A binder for this site on archease, a protein from the TACK group of archaea, has to solve a mixed chemical problem. The exposed edge of a β-strand offers backbone hydrogen bonds, the helix beside it presents nonpolar side chains, and charged groups, mostly acidic, surround both.

Target sequence: MGGFRFLEHLADAYIEAYGESYEECYENAGLAFFEVITDISLVEPREERIIEAEGEDLEALLYDWLEKLLIVVDLDGFLASKINVEYIRREDNMYRLKARILGEIYDPKKHISKNGVKAVTYHQMRVYRDEEGVKSRFILDL

Starting design, a 66-residue minibinder: RLFRDGFRRYRITPRYEDGSEVRLRARVSEDGRYLEAEIEGTGVSRAHLERLAANLRAYLERRYRR

Backbone model:
Amino acid sequence: MGGFRFLEHLADAYIEAYGESYEECYENAGLAFFEVITDISLVEPREERIIEAEGEDLEALLYDWLEKLLIVVDLDGFLASKINVEYIRREDNMYRLKARILGEIYDPKKHISKNGVKAVTYHQMRVYRDEEGVKSRFILDL
Amino acid sequence: RLFRDGFRRYRITPRYEDGSEVRLRARVSEDGRYLEAEIEGTGVSRAHLERLAANLRAYLERRYRR
């Protein structure tokens, strides 16, 4: 029953998320985070988690946001399929974010396990606006 | 920077289908030497609260302690 397999690649997930607003961009970044872990189409939005994040700049805010999603998974296996970032505001030289994420606890009889996320990587993290809207790029260490 | 006044703060509020709620709060110093976590709940068992608190502390210790 035991065995092993050499893993030739520990591939990171490199993600670009976007939206017309910073709120929408960060919603889509959060959804991408959960899509790395599971098939979010199988996750029912039955329960919620309220999350607050902060950062001195938009990249630090994105990092804090995504790490708090990782904490939600590590606490009790909560998986989200809907995310509402209510606001992103700058107050006292600090960006602040408040969100509601909706989902349910992982159930091996219902959900698919794709990857585990070890960490959110701050290096190479970018948040910027161009003529198409707001974009973010980030790497998840799997 | 991720730290404000030397601390990073966490606030997460699970809300369940039956109307029960847990409020998780924590703060961690930049050097990881101070870690405080607080959990309270409405309509949840003590065992449930203790499990979430233990998991939060374990995560933060792993994240900030080497």

The binder pairs its first strand with the target's edge strand, from Glu48 to Glu52, and lays a helix against the target's Ile71 and Leu75. All structures and effects on binding described here are computed, and none has been tested by experiment. Each design makes substitutions in the template, the best binder so far, and is compared with it.

## Design 1: T13W

The binder's Thr13 shares backbone hydrogen bonding with the target's Ile50 and rests against it. With tryptophan here, the design is predicted to bind worse. Trp13 keeps those contacts and reaches the target's Glu52, but the binder's Arg11 loses its backbone pairing with that glutamate. The bulky ring probably disturbs the neighboring stretch of sheet. Thr13 stays.

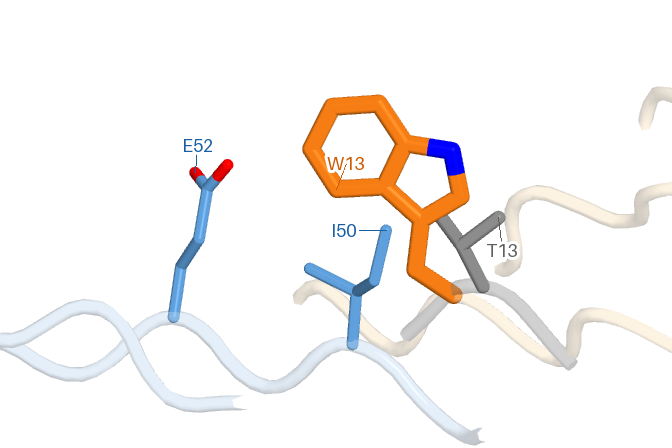
T13W beside the target's Ile50 and Glu52, with the old side chain in gray, the new one in orange and target residues in blue. These views use one predicted model apiece and draw its polar contacts as dashes; the text goes by what most predictions agree on, which may be fewer bonds.

## Design 2: E17R and Y59Q

Glu17, in a binder loop, forms a salt bridge with the target's Arg46. Tyr59, on the binder's helix, hydrogen-bonds to the target's Glu67 and lies against Leu70, Ile71 and Asp74. Predicted affinity falls sharply when both are replaced, and the template is kept. The modeled binder has no reliable placement. Repulsion from Arg46 and loss of aromatic packing are both plausible causes, but this design cannot separate them.

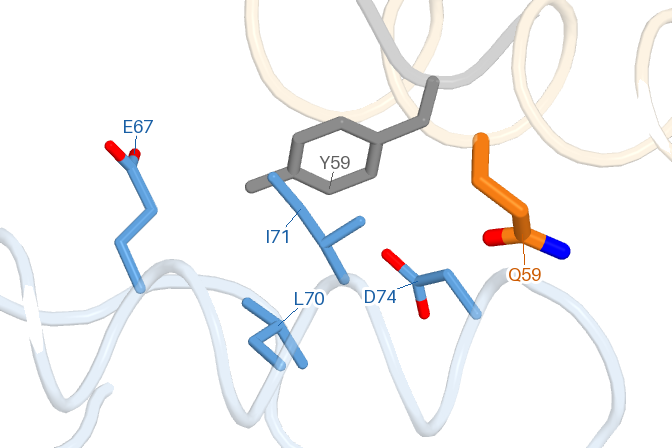
Y59Q with the target's Glu67, Leu70, Ile71 and Asp74.

## Design 3: R15D

The binder's Arg15 pairs through its backbone with the target's Glu48, forms a salt bridge with it and leans on Ile50. Aspartate is predicted to weaken binding greatly and is not adopted. No dependable bound structure emerges. A short, negative side chain would likely repel Glu48 while leaving Ile50 uncovered.

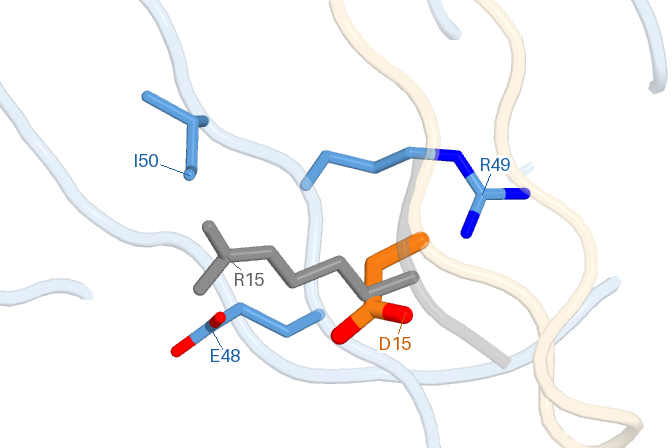
R15D with the target's Glu48, Arg49 and Ile50.

## Design 4: P14M

Pro14 sits within the binder's pairing strand and touches the target's Arg49. The methionine design scores above the template and replaces it. Met14 also touches Arg49, and new contacts appear farther away, including a salt bridge from the binder's Arg1 to the target's Asp57. The local contacts do not explain the gain, though a flexible, unbranched side chain may let the strand settle more comfortably.

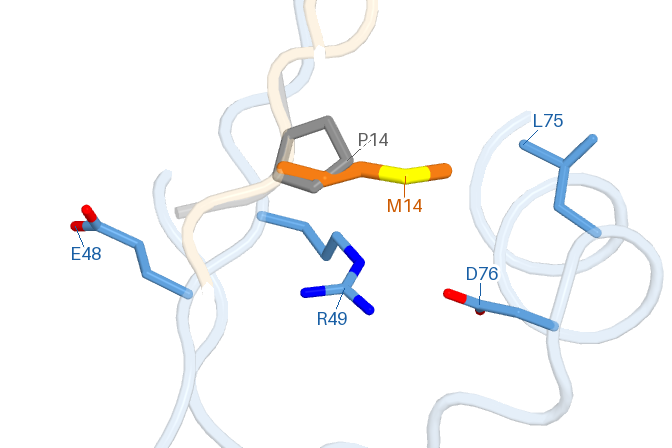
P14M with the target's Glu48, Arg49, Leu75 and Asp76.

## Design 5: R15F and Y59F

These substitutions remove the charge that the binder's Arg15 offers the target's Glu48 and the hydroxyl that Tyr59 offers the target's Glu67. Together they are predicted to stabilize the complex, and both enter the template.

Phe15 retains the strand pairing, covers the target's Glu48 and Ile50, and adds a backbone hydrogen bond to Arg49. Phe59 keeps the packing of the tyrosine ring. Exposed polar interactions compete with water, so nonpolar packing may be worth more at these sites, although neither substitution can be credited alone.

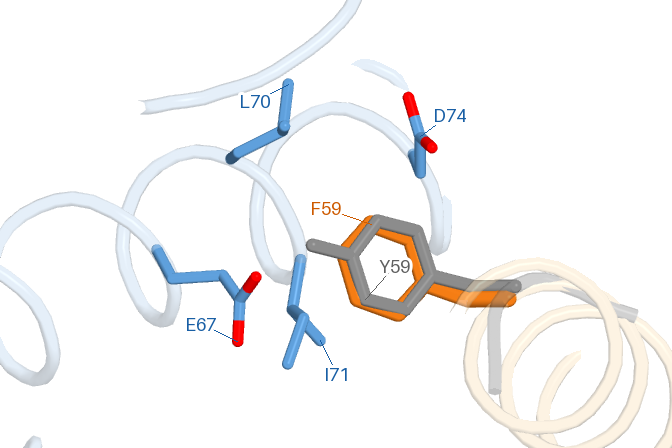
Y59F with the target's Glu67, Leu70, Ile71 and Asp74.

## Design 6: E17K

Besides its salt bridge with the target's Arg46, the binder's Glu17 touches Glu47, close to a like charge. Reversing its charge lowers predicted affinity, so glutamate remains. Lys17 keeps only a backbone hydrogen bond to Glu47. Pairing with Arg46 apparently outweighs any repulsion from Glu47, which also fits the outcome of design 2.

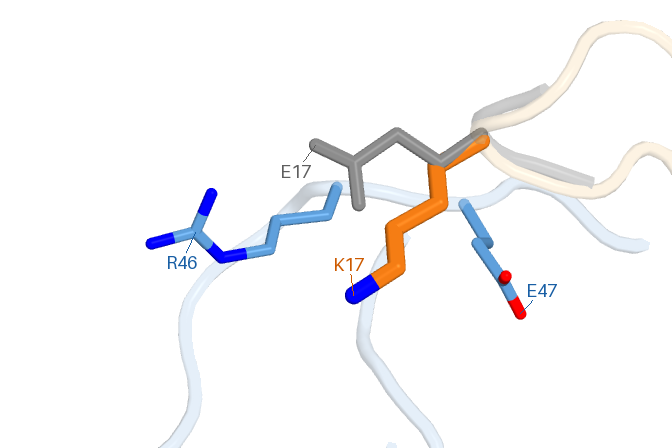
E17K with the target's Arg46 and Glu47.

## Design 7: L60F

Leu60, on the binder's helix, has no lasting contact with the target. Phenylalanine leaves predicted binding essentially unchanged and is not carried forward. Its ring only grazes the target's Ile71, while the binder's Ile12 loses contact with that residue. The added bulk seems to exchange one contact for another.

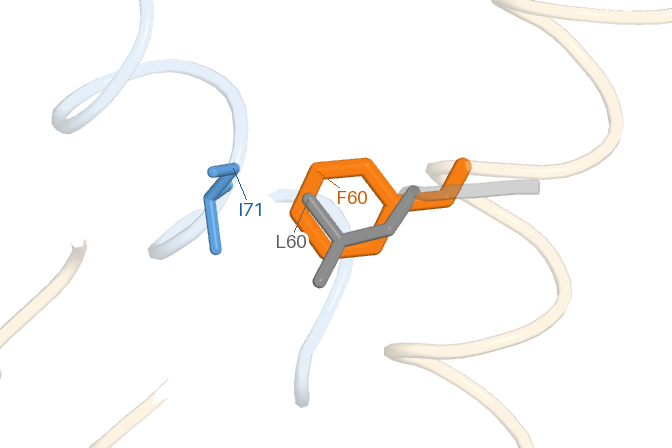
L60F near the target's Ile71.

## Design 8: Y10F and F59Y

The binder's Tyr10 lies against the target's Lys68 and Ile71, and Phe59 against Glu67, Leu70, Ile71 and Asp74. With a hydroxyl removed from the first ring and restored to the second, the design scores level with the template, which stands. Both rings keep their packing, and Tyr59 regains its hydrogen bond to Glu67. Unless the effects cancel, the rings matter more than their hydroxyls.

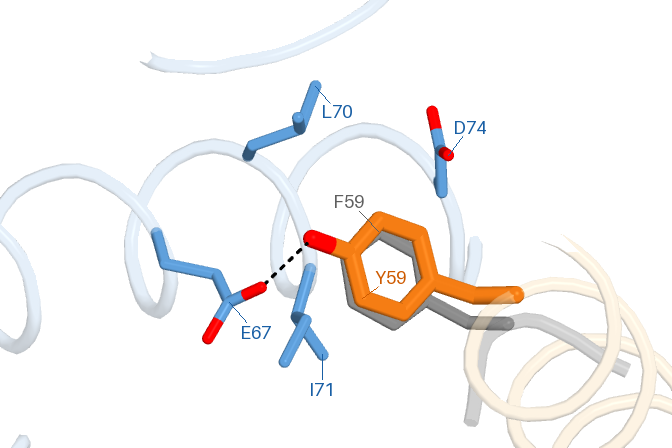
F59Y with the target's Glu67, Leu70, Ile71 and Asp74.

## Design 9: V44A

Val44 lies in a binder loop and makes no regular contact with the target. Trimming it to alanine is predicted to strengthen binding, and this design becomes the template. Ala44 is also out of reach, but the binder's Met14 now meets the target's Leu75, and Tyr16 meets Arg49. The effect is presumably indirect, perhaps a shift within the binder that brings its strand closer.

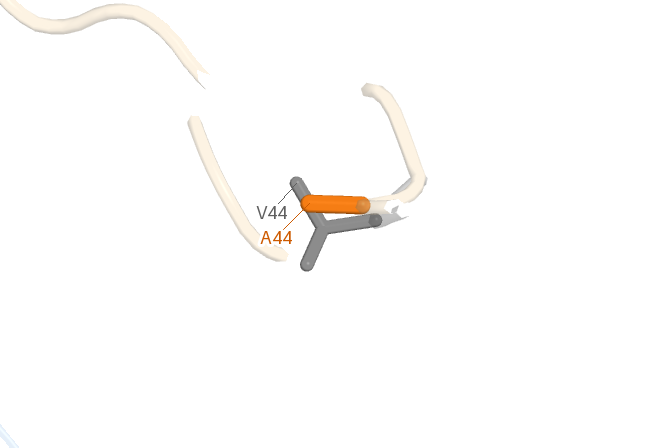
V44A, with no target residue near enough to be shown.

## Design 10: L2E and R9Q

Leu2, in the binder's N-terminal loop, nestles among the target's Ala60, Tyr63, Asp64 and Tyr122. The binder's Arg9 makes a backbone hydrogen bond to the target's Lys68. The doubly substituted design is predicted to bind worse and is set aside.

Gln9 preserves the hydrogen bond, whereas Glu2 merely brushes Tyr122. The binder's Arg1 and Arg4 also lose their hold on the target's Glu56 and Glu54. A carboxylate seems ill suited to a largely nonpolar patch beside Asp64, though R9Q may contribute.

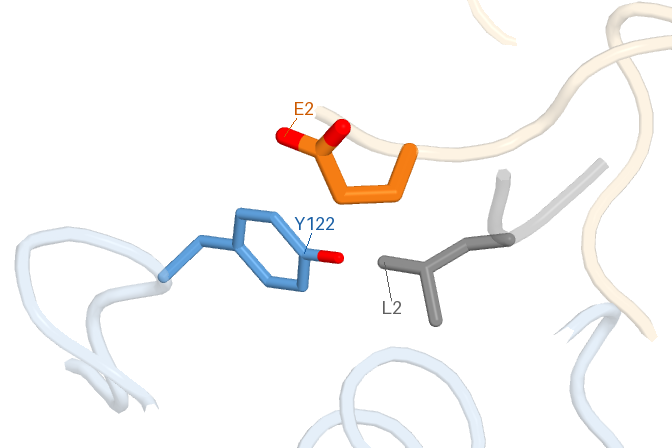
L2E near the target's Tyr122, with the earlier binder superimposed on the new model.

## Design 11: R4F and I12V

The binder's Arg4 forms a salt bridge with the target's Glu54 and touches Met94, near the like-charged Arg96. The binder's Ile12 fits against the target's Ile71 and Val72. This pair of substitutions scores far below the template and is dropped.

Phe4 only skims the target's Glu54, Gly55 and Glu56, and Val12 makes glancing contact with Ile50, Ile51 and Val72. The lost salt bridge, the looser nonpolar packing or both could be responsible.

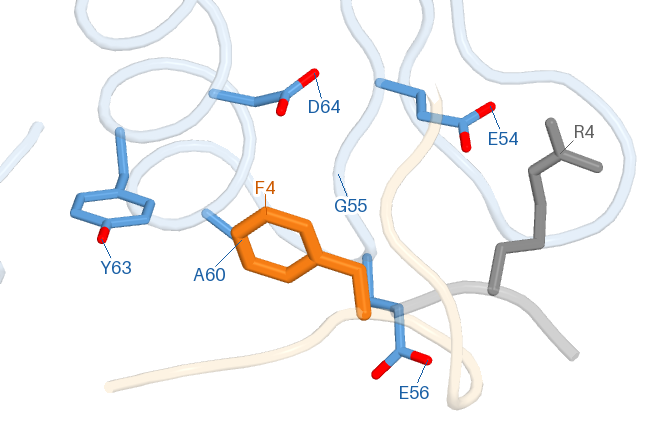
R4F with target residues including Glu54, Gly55 and Glu56, the earlier binder being overlaid on the new model.

## Design 12: R57L

Arg57 belongs to the binder's helix and does not consistently touch the target. With leucine, predicted affinity holds about steady, and the template keeps arginine. Leu57 finds no partner either, so its nonpolar surface probably has nothing to add to the interface.

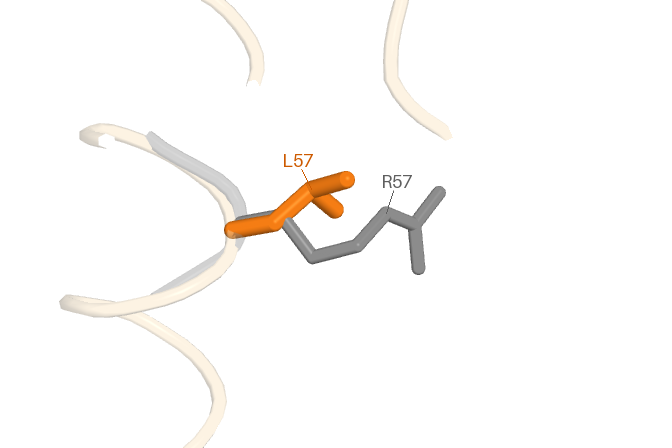
R57L, with no target residue close enough to appear.

## Design 13: F15W

The binder's Phe15 covers the target's Glu48 and Ile50. Enlarging the ring is predicted to destabilize the complex, so phenylalanine is retained. Trp15 maintains the backbone hydrogen bonds and the contact with Glu48 but no longer reaches Ile50. Arginine and phenylalanine both touch that isoleucine, suggesting that covering it matters more than sheer size.

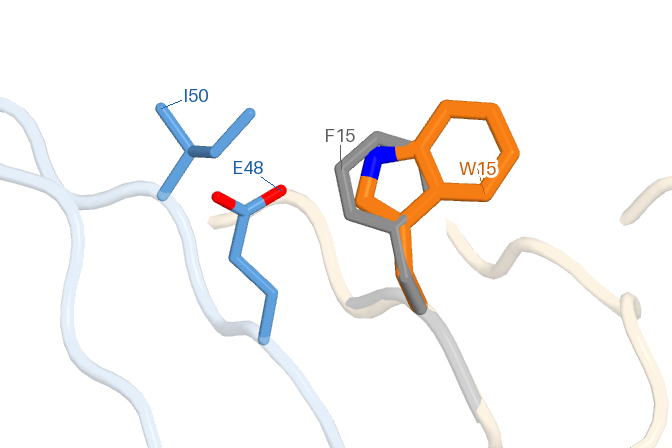
F15W with the target's Glu48 and Ile50.

## Design 14: L52K

Leu52, on the binder's helix, rests against the target's Leu75 and Asp76. Lysine is predicted to bind much worse and is not taken up. Lys52 does form a salt bridge with Asp76, but it gives up Leu75. An exposed ion pair is probably poor compensation for leucine packed against leucine.

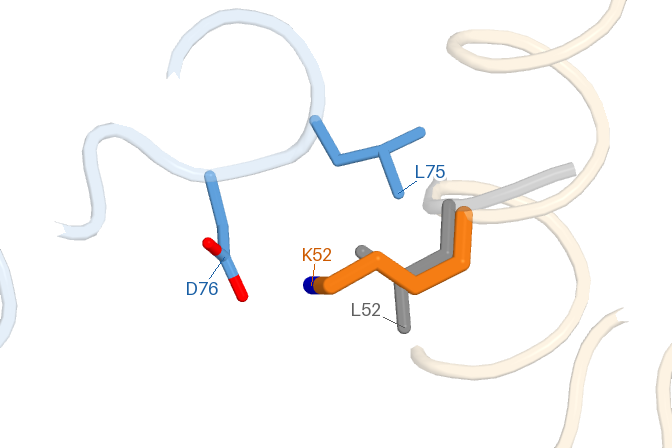
L52K with the target's Leu75 and Asp76.

## Design 15: R1I and R4L

The binder's Arg1 hydrogen-bonds through its backbone to the target's Glu56 and touches Ala60 and Tyr122, while Arg4 engages Glu54 and Met94. Predicted affinity falls when both become nonpolar, and the arginines stay.

Ile1 moves onto the target's Tyr63 and Tyr122, and the binder's Leu2 leaves Ala60, Tyr63 and Asp64 for Glu56. Leu4 keeps Met94 but cannot form the salt bridge. The arginines may together hold this loop in place on an acidic surface.

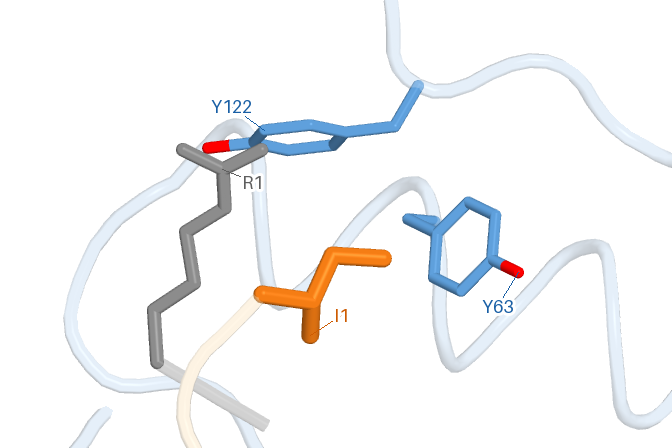
R1I with the target's Tyr63 and Tyr122, the earlier binder being superimposed on the new model.

## Design 16: M14I

The binder's Met14 spans the target's Arg49 and Leu75. Isoleucine, though similar in size, is predicted to weaken binding severely and is not kept. Ile14 touches only Arg49, and the adjacent Phe15 loses its backbone hydrogen bond to that residue. Like proline, β-branched isoleucine is bulky near the backbone and probably lacks methionine's reach.

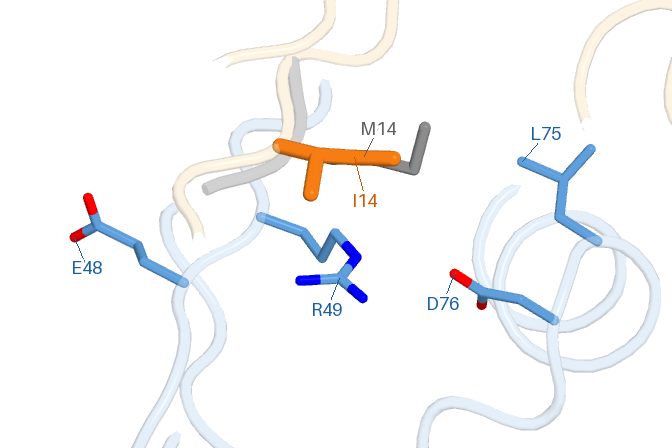
M14I with the target's Glu48, Arg49, Leu75 and Asp76.

## What the target asks of a binder

The best binder is design 9, which carries P14M, R15F, V44A and Y59F. It is predicted to bind far better than the starting design, and its interface is modeled with confidence.

Final sequence: RLFRDGFRRYRITMFYEDGSEVRLRARVSEDGRYLEAEIEGTGASRAHLERLAANLRAFLERRYRR

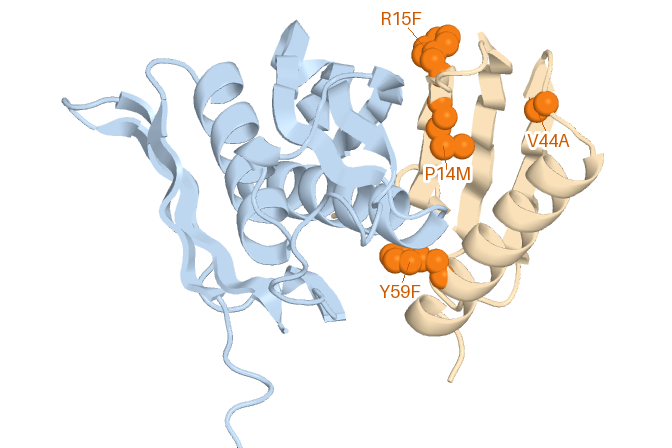
The final complex, with the target in pale blue, the binder in pale orange and side chains that differ from the start as orange spheres.

The predictions favor a binder strand whose positions 11, 13 and 15 pair with the backbone of the target's Glu52, Ile50 and Glu48. Threonine suits position 13, and phenylalanine at 15 covers Ile50. Tryptophan at either site, or aspartate at 15, is disfavored.

The target's helix is best met by nonpolar side chains. Its Ile71 takes aromatic rings from binder positions 10 and 59, with or without hydroxyls, and isoleucine from 12. Its Leu75 takes leucine from 52 and a long, unbranched methionine from 14. Lysine at 52 and isoleucine at 14 both carry large predicted penalties. Away from the interface, alanine is preferred to valine at 44.

At the rim, the models favor glutamate at binder position 17, facing the target's Arg46, over a positive charge. The binder's Arg8, Arg62 and Arg63 pair with acids on the target's helix, though their importance is untested. Paired substitutions suggest keeping Arg1, Leu2 and Arg4 in the N-terminal loop. Throughout, the predictions discourage adding a charge or a larger ring at the expense of existing packing or strand pairing.